Substitutions in a minibinder against an Immunity protein 35 domain

The target is an Immunity protein 35 domain-containing protein from Pseudomonadota.

Target sequence: MITFNEALDLAKNYIAKMDCSFEITYVERFSEGWYFCYQSRQYLDTGNTSYLLAGNAPIIIDKDNGAIIDTGTAYPIGKYLDEYINEKRMKCKN

Starting binder sequence: SGNGSNSPEGEEIEKKWNKQLKKYKKLMKELLKKKDLKAAEELREKIARDGHKIVQELLKKGYKATAKRVLERTAKDSREMFKAQMEEMEKKHN

In silico complex, binder last:
């Protein structure tokens, strides 16, 4: 089981590989870990929509193994969380 | 005379924005005290977008020096609020 600080470091490292200007903006705990939202520093600082990320879906970090799972933007975050929970539960049964 | 430096109209727009920004900063402190981190994130994005609109208005009117001051102040305050948000987020999840 990993700590929140370990999960945060994993998330920061993951988004930095996409772009060094990306920053975590929000986190929420759920049964299997956390999900992290992110955005560009330039948008956060200036409000200039030319820097606004599109397709920056939240990422899940699993509390048990540190696995990083991309989500999507087509549905509310809860649907992606429920899908992950169900997939993990089914794998554990097998 | 430098139309791009200062004007009474530009300075009045800046003064009004600085008043609003003070109100937003006070609200941000209250949201962080309540640990309402979702509302804090939403407010910070609103501040950045509203500041950008002011900057664009000033630039459209030719008030470049005033636009620069508004941009820099809004970005500085937004960065300070973001730092406070992340500190509260880390406390909440540790």
């Amino acid at each position: 089981m990993i700590t929140f600080n370990e999960a945060l470091d994993l998330a920061k490292n993951y988004i930095a590989k996409m772009d060094c200007s990306f920053e975590i903006t929000y986190v929420e705990r759920f049964s299997e870990g956390w999900y992290f939202c992110y955005q560009s520093r330039q948008y956060l600082d200036t409000g200039n929509t030319s820097y606004l990320l599109a397709g920056n879906a939240p990422i899940i970090i699993d509390k048990d193994n540190g696995a990083i799972i991309d989500t999507g933007t087509a549905y509310p975050i809860g649907k992606y969380l429920d899908e992950y929970i169900n997939e993990k539960r089914m794998k554990c049964k097998n | 005379s430098g139309n791009g430096s200062n004007s009474p109209e530009g300075e009045e727009i800046e003064k009004k924005w600085n008043k609003q920004l003070k109100k937003y900063k006070k609200l941000m402190k209250e949201l962080l005290k309540k640990k309402d981190l979702k509302a804090a994130e939403e407010l910070r994005e609103k501040i950045a977008r509203d500041g950008h609109k002011i900057v664009q208005e000033l630039l459209k009117k030719g008030y470049k020096a005033t636009a620069k001051r508004v941009l820099e102040r809004t970005a500085k305050d937004s960065r300070e609020m973001f730092k406070a948000q992340m500190e509260e987020m880390e406390k909440k999840h540790n």

Every structure and binding effect described here is a computational prediction, not a measurement.

1. The first variant is F82R, in helix 3 of the binder, where the phenylalanine lies against target E23. When the arginine is introduced, the complex is predicted to be tighter. R82 forms salt bridges with target E23 and D45, rests on L44 and hydrogen-bonds to its backbone. Nearby, binder R79 gives up its bridge to target E23 but escapes the like charge of target R41. A polar side chain probably suits this acidic patch better than an aromatic ring. This variant becomes the working design.

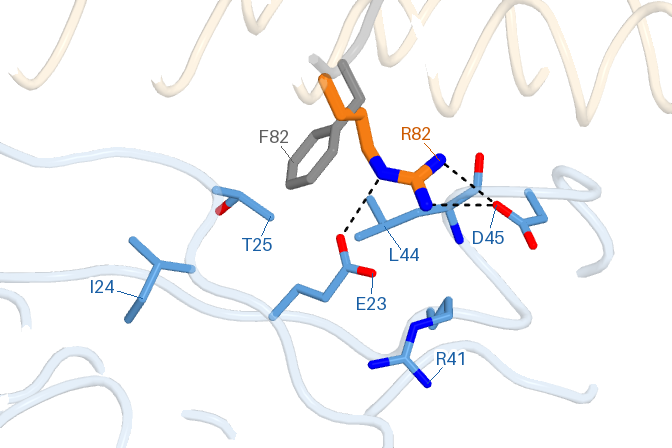
F82R beside target E23, R41, L44 and D45, with the old side chain gray, the new one orange and target residues blue. These views use one predicted model apiece and draw its polar contacts as dashes; some don't hold up in repeat predictions, and the text doesn't count them.

2. E45L, in helix 2, replaces a glutamate that hydrogen-bonds to target Y43, and E90I, in helix 3, replaces one that leans on target L8. The variant's modelled grip is about as tight as before. L45 only grazes Y43, while I90 keeps the contact with L8. Either the hydrogen bond is worth little or the substitutions offset each other, and neither is kept.

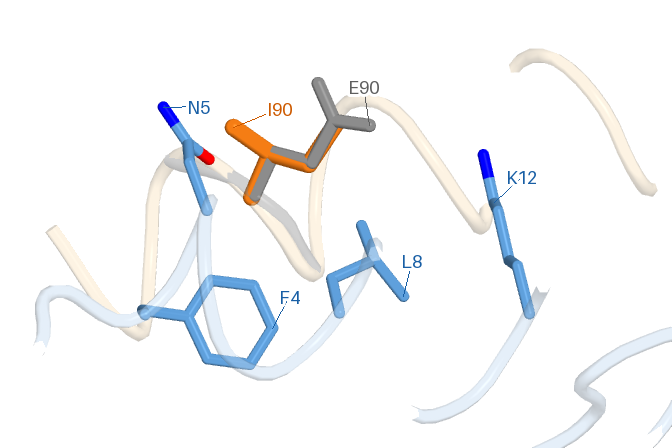
E90I with target F4, N5, L8 and K12.

3. K38V changes a helix 2 lysine lying on target Y26, and E90L changes the glutamate against target L8. With this pair, the binder is expected to bind much as before. V38 still meets Y26, whereas L90 turns to target F4 and binder M86 loses touch with L8. This looks like an even exchange of nonpolar contacts, and the working design stands.

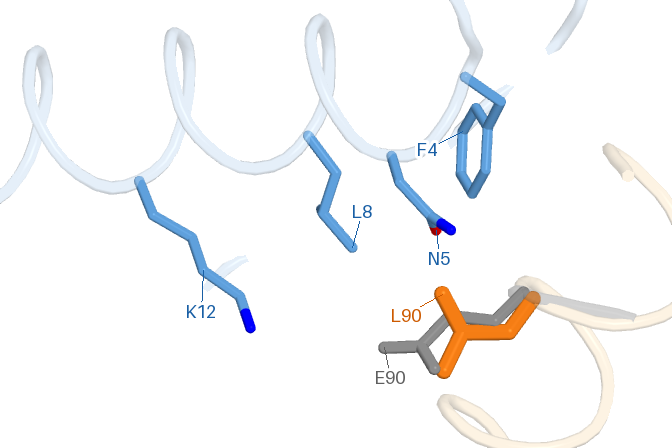
E90L near target F4 and L8.

4. A48F puts a ring on helix 2 where the alanine just brushes target T46 and G47. This variant is predicted to be a far weaker binder than the working design. It cannot be placed reliably on the target, so there are no new contacts to read. My inference is that the helix passes too close to the target here to admit a phenylalanine.

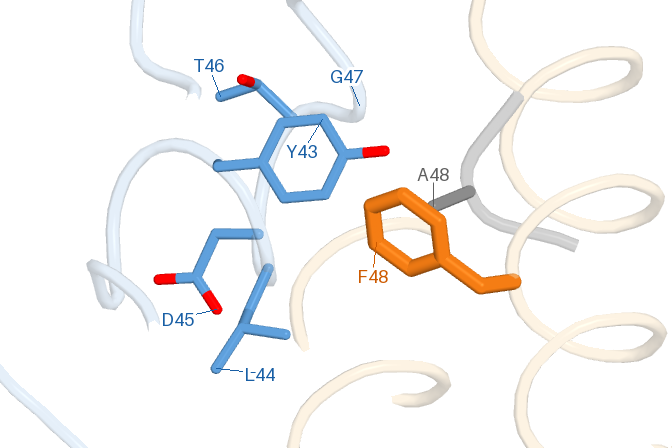
A48F and the target stretch from Y43 to G47.

5. E45V, on its own, replaces the glutamate that both lies against target Y43 and hydrogen-bonds to it. Predicted binding goes down. The valine scarcely reaches Y43, and binder M86 and N94 lose their contacts with target L8 and F4, respectively. Leucine gave up the same hydrogen bond without evident cost, albeit alongside E90I, so the trouble may be valine's beta-branching, which helices accommodate poorly.

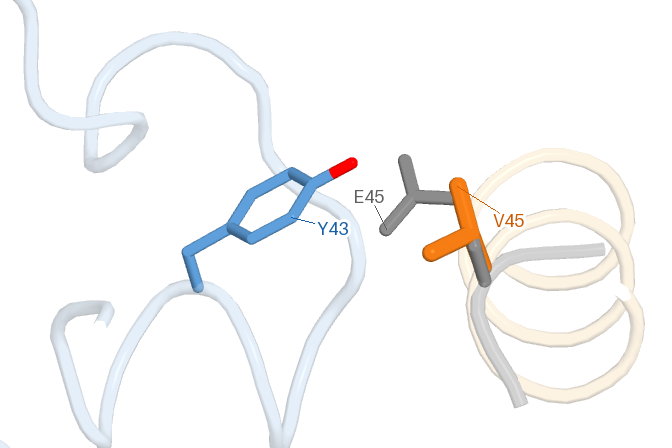
E45V next to target Y43.

6. R82N shortens and neutralizes the side chain that bridges to target E23 and D45 and touches L44. When it is introduced, the computed complex is about as tight as the working design's. N82 hardly reaches E23, but binder S78 gains a hydrogen bond to target D45, and binder H52 gains one to the backbone of target T46. These may compensate, which suggests that the salt bridges are replaceable. The arginine stays.

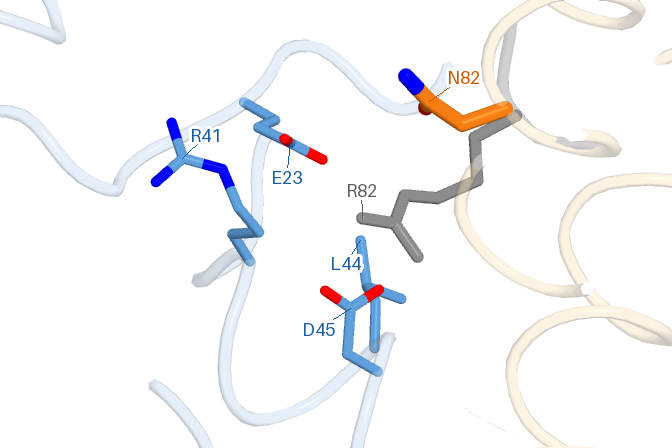
R82N among target E23, R41, L44 and D45.

7. R44K alters a helix 2 arginine resting on target L44, and E90Y replaces the glutamate on target L8. The variant's predicted grip is looser than before. K44 only skims target T25 and L44. Y90 covers target F4 and L8, while binder N94 and M86 lose their contacts with those same residues. The ring may be displacing its neighbours, but I cannot separate that from the lysine's effect.

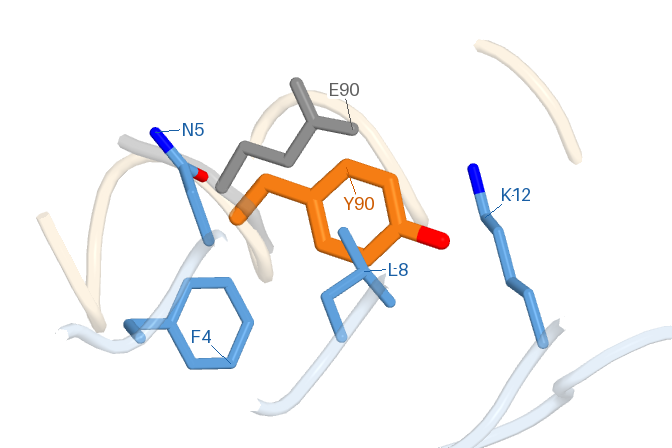
E90Y with target F4, N5, L8 and K12.

8. M89F replaces a helix 3 methionine that lies across the target strand at Y26 and V27. With the phenylalanine, the binder is expected to bind about as avidly as before. The ring keeps those contacts and adds target T25, while binder H93 trades target V27 for W34. The strand seems content with either hydrophobic side chain, and M89 is retained.

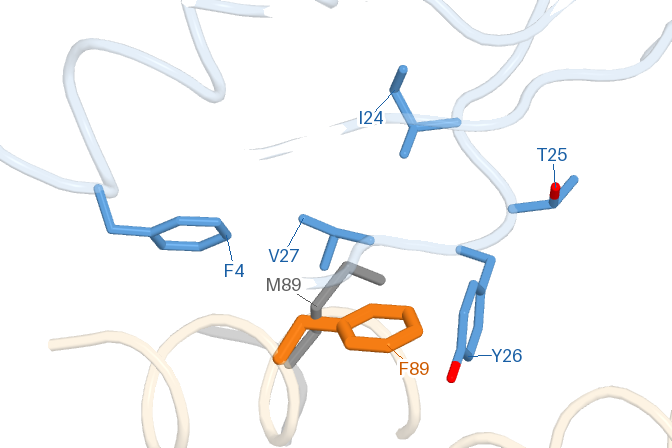
M89F alongside target T25, Y26 and V27.

9. K38L and E90V replace the lysine on target Y26 and the glutamate on target L8. This variant is predicted to be a stronger binder than the working design. L38 sits against Y26, and V90 meets target F4, which binder N94 no longer touches. Aliphatic side chains are plausible partners for these rings, but the contacts do not explain why this pair helps when K38V with E90L did not. Both substitutions are carried forward, with the credit unassigned.

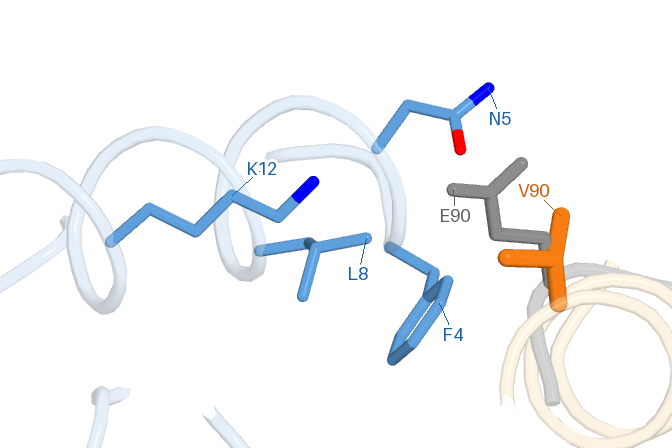
E90V near target F4 and L8.

10. R44I and E45Y change neighbours in helix 2, the arginine against target L44 and the glutamate hydrogen-bonded to target Y43. Computed binding goes up. I44 makes only glancing contact with L44, but Y45 spreads over target Q39, Y43 and L44 and hydrogen-bonds to Q39. Binder E41 and Q85 gain hydrogen bonds to target T25, as does binder H52 to target T46, while binder R82 loses its bond to the target L44 backbone. The tyrosine's reach is an attractive explanation, although no variant isolates it. Both substitutions join the working design.

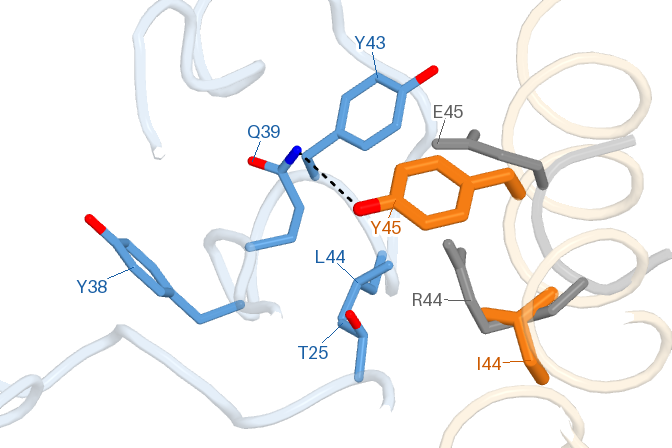
E45Y and R44I with target T25, Q39, Y43 and L44.

11. L37M changes a helix 2 leucine at the fringe of target Y26, and R82P replaces the arginine paired with target E23 and D45. When they are introduced, the complex is predicted to be far weaker. No dependable binding arrangement emerges. I suspect the proline, which lacks the backbone NH that a helix needs and could distort helix 3, though L37M is not tested alone.

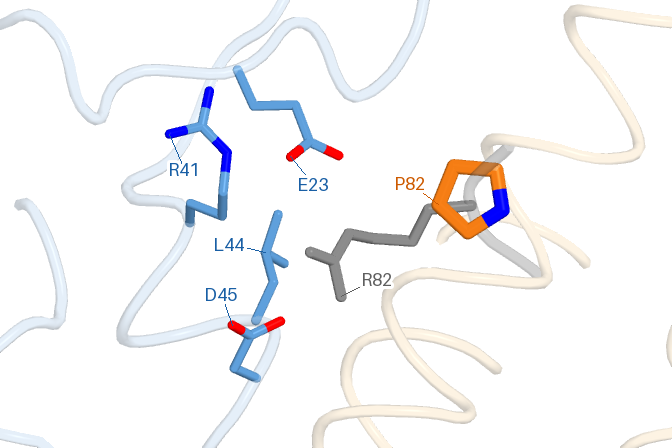
R82P, laid onto the earlier design's pose, with target E23, R41, L44 and D45.

12. L38V trims the leucine on target Y26, and H93I replaces the histidine at the end of helix 3, which touches target F4, V27, E28 and R29. The variant's modelled grip is looser than before. V38 still contacts Y26, while I93 keeps F4 and V27 and reaches target W34 but leaves E28 and R29. The hydrogen bonds from binder Q85 to target T25 and from binder N94 to target N5 also go. Isoleucine may suit this partly polar edge poorly, or the valine may be the cost.

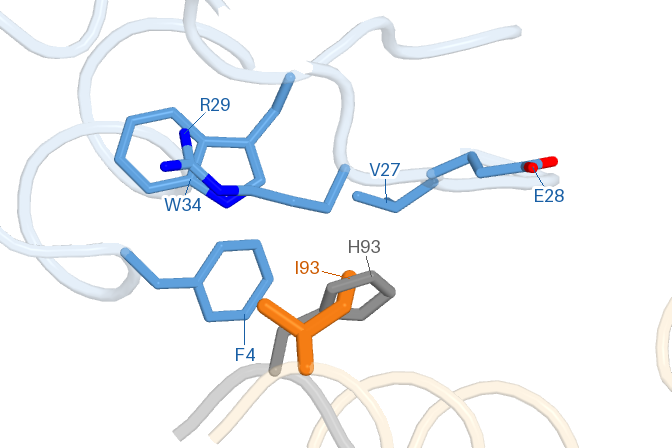
H93I among target F4, V27, E28, R29 and W34.

13. H52N replaces a helix 2 histidine that lies on target G47 and N48 and hydrogen-bonds to the T46 backbone. Q85L, in helix 3, replaces a glutamine bonded to the backbone of target T25. With both, the binder is expected to hold on much as before. N52 bonds to the G47 backbone instead, L85 makes little contact, and binder K92 gains a salt bridge to target E28. Gains and losses apparently balance, and neither substitution is kept.

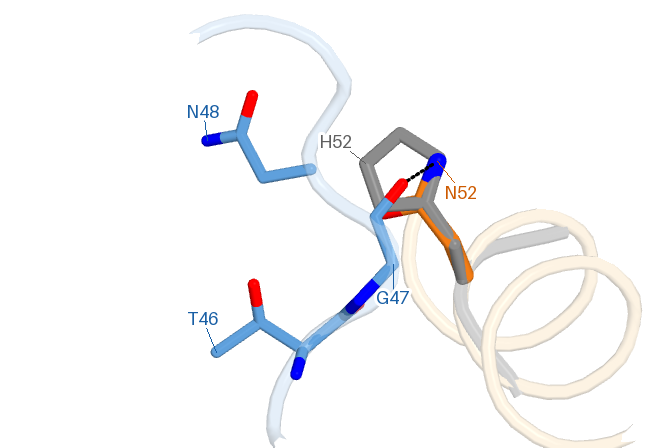
H52N beside target T46, G47 and N48.

14. A48L enlarges the alanine that now sits at the edge of contact with target Y43, L44, T46 and G47. The variant is computed to be a far weaker binder than the working design. L48 does settle against Y43 and L44, but binder Y45 loses its hold on target Q39 and L44, hydrogen bond included. Taken with A48F, this suggests that bulk here keeps helix 2 from seating closely.

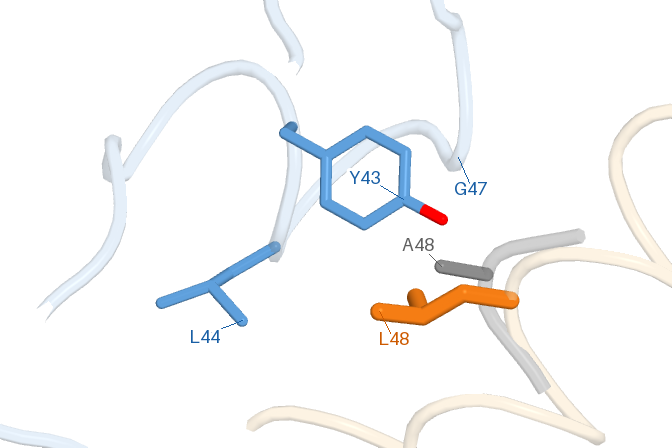
A48L with target Y43, L44 and G47.

15. E41R reverses the charge of a helix 2 residue that hydrogen-bonds to target T25 and lies against T25 and Y26. Predicted binding stays about where it was. R41 touches only T25 and makes no hydrogen bond to it. Neither that bond nor the sign of the charge seems to matter much beside these uncharged residues, and E41 remains.

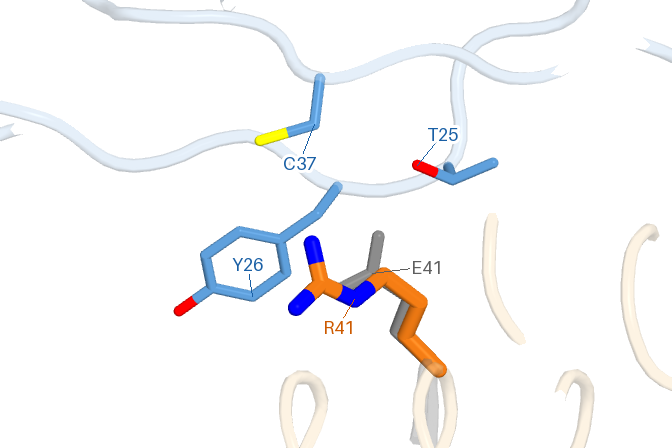
E41R near target T25, Y26 and C37.

16. A75P replaces a helix 3 alanine that rests against target D45. When the proline is introduced, the modelled complex is far weaker. P75 still touches D45, but binder L71 comes off target T46, binder R82 no longer lies snugly on target E23, and binder Y45 loses its hydrogen bond to target Q39. Such scattered losses suggest a distorted helix that shifts the whole binding face.

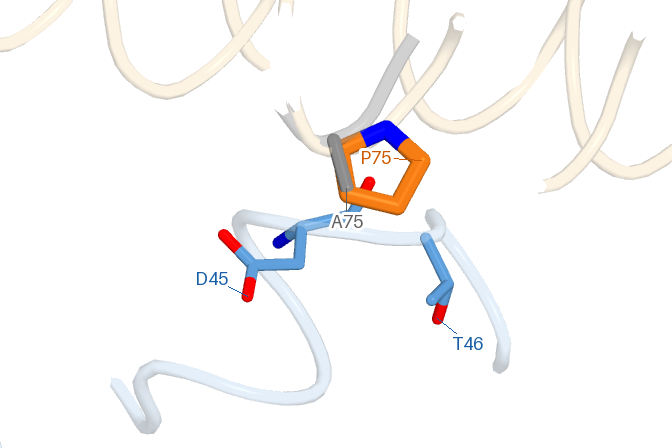
A75P beside target D45 and T46.

17. R79H and R82W replace helix 3 arginines, the first salt-bridged to target D45 and the second to target E23 and D45. The variant's predicted grip is looser than before. H79 barely reaches target R41 and D45, while W82 lies on E23 and hydrogen-bonds to the backbone of target I24. Since R82N was tolerated, the cost probably comes from losing R79 as well, from returning an aromatic ring to the acidic patch, or from both.

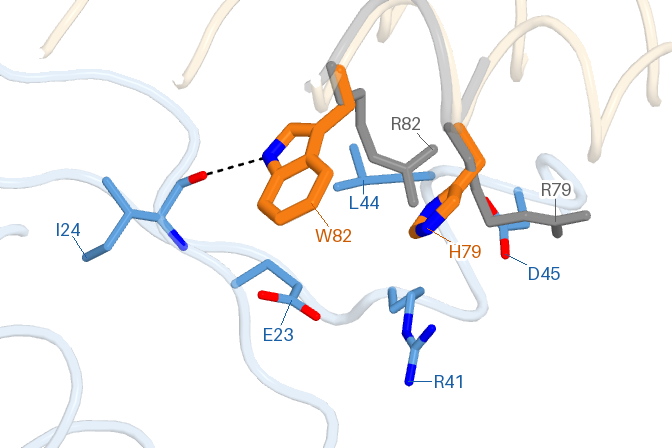
R82W and R79H with target E23, I24, R41 and D45.

18. E41A cuts back the glutamate that contacts target T25 and Y26 and hydrogen-bonds to the former. With alanine, the binder is expected to bind about as avidly as before. A41 retains only the Y26 contact, and binder H93 slips off target V27. As with E41R, the bond to T25 appears dispensable, perhaps because water serves as well. The working design is unchanged.

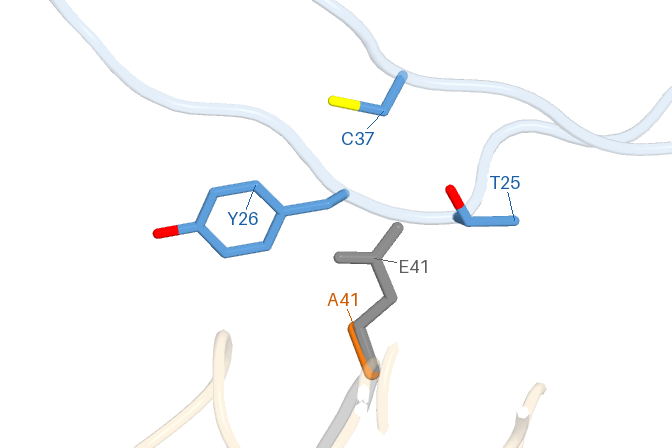
E41A with target T25, Y26 and C37.

19. E41L replaces the same glutamate on target T25 and Y26, and H93Y replaces the histidine against target F4, V27, E28 and R29. In predicted binding, this variant is much the same as the working design. L41 still covers T25 and Y26. Y93 keeps the histidine's partners, adds target W34 and hydrogen-bonds to the R29 backbone. A larger polar ring seems to fit, but the added contacts bring no clear gain, and the pair is not kept.

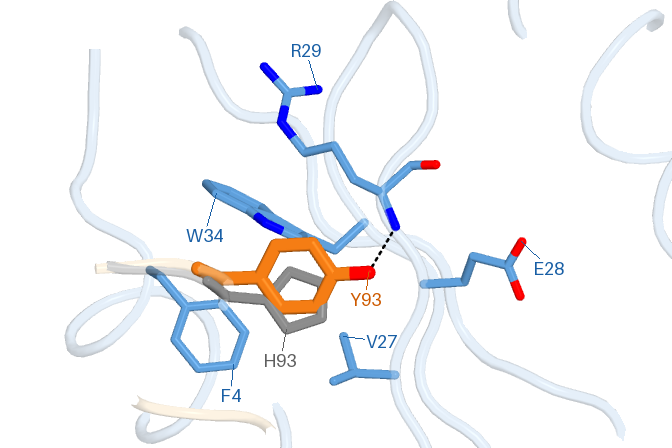
H93Y among target F4, V27, E28, R29 and W34.

The best design overall is variant 10, which carries K38L, R44I, E45Y, F82R and E90V. It is predicted to bind far better than the starting binder, and its interface is modelled with confidence.

Final binder sequence: SGNGSNSPEGEEIEKKWNKQLKKYKKLMKELLKKKDLLAAEELIYKIARDGHKIVQELLKKGYKATAKRVLERTAKDSREMRKAQMEEMVKKHN

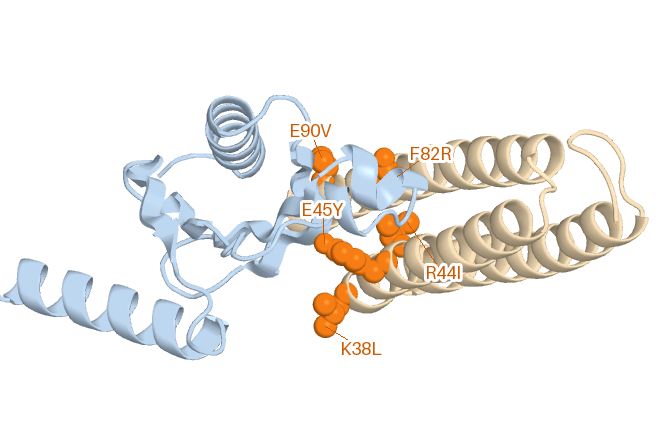
The whole final complex, with the target pale blue, the binder pale orange and the side chains that differ from the start as orange spheres.

The predictions favor a binder that meets the target's acidic E23 and D45 with polar side chains from helix 3. Arginines at binder positions 79 and 82 supply salt bridges, and asparagine is tolerated at 82 while R79 is present. Farther along that helix, binder M86, M89 and V90 cover the nonpolar surface formed by target F4, L8, I24, Y26 and V27. Binder position 93 appears to suit a polar ring, either histidine or tyrosine.

On helix 2, the favored design has leucine at 38 against target Y26 and tyrosine at 45 across target Q39, Y43 and L44. Each arrives with a partner substitution, V90 and I44 respectively, so the evidence supports the pairs. Binder position 48 should stay small, whereas 41 accepts acidic, basic or nonpolar side chains.

The predictions argue most strongly against bulk at binder position 48 and proline within helix 3. They also disfavor valine at 45 and, less cleanly, aromatic side chains at 82. Added contacts alone are a poor guide, so a new side chain should also be judged by whether its neighbours keep their places on the target.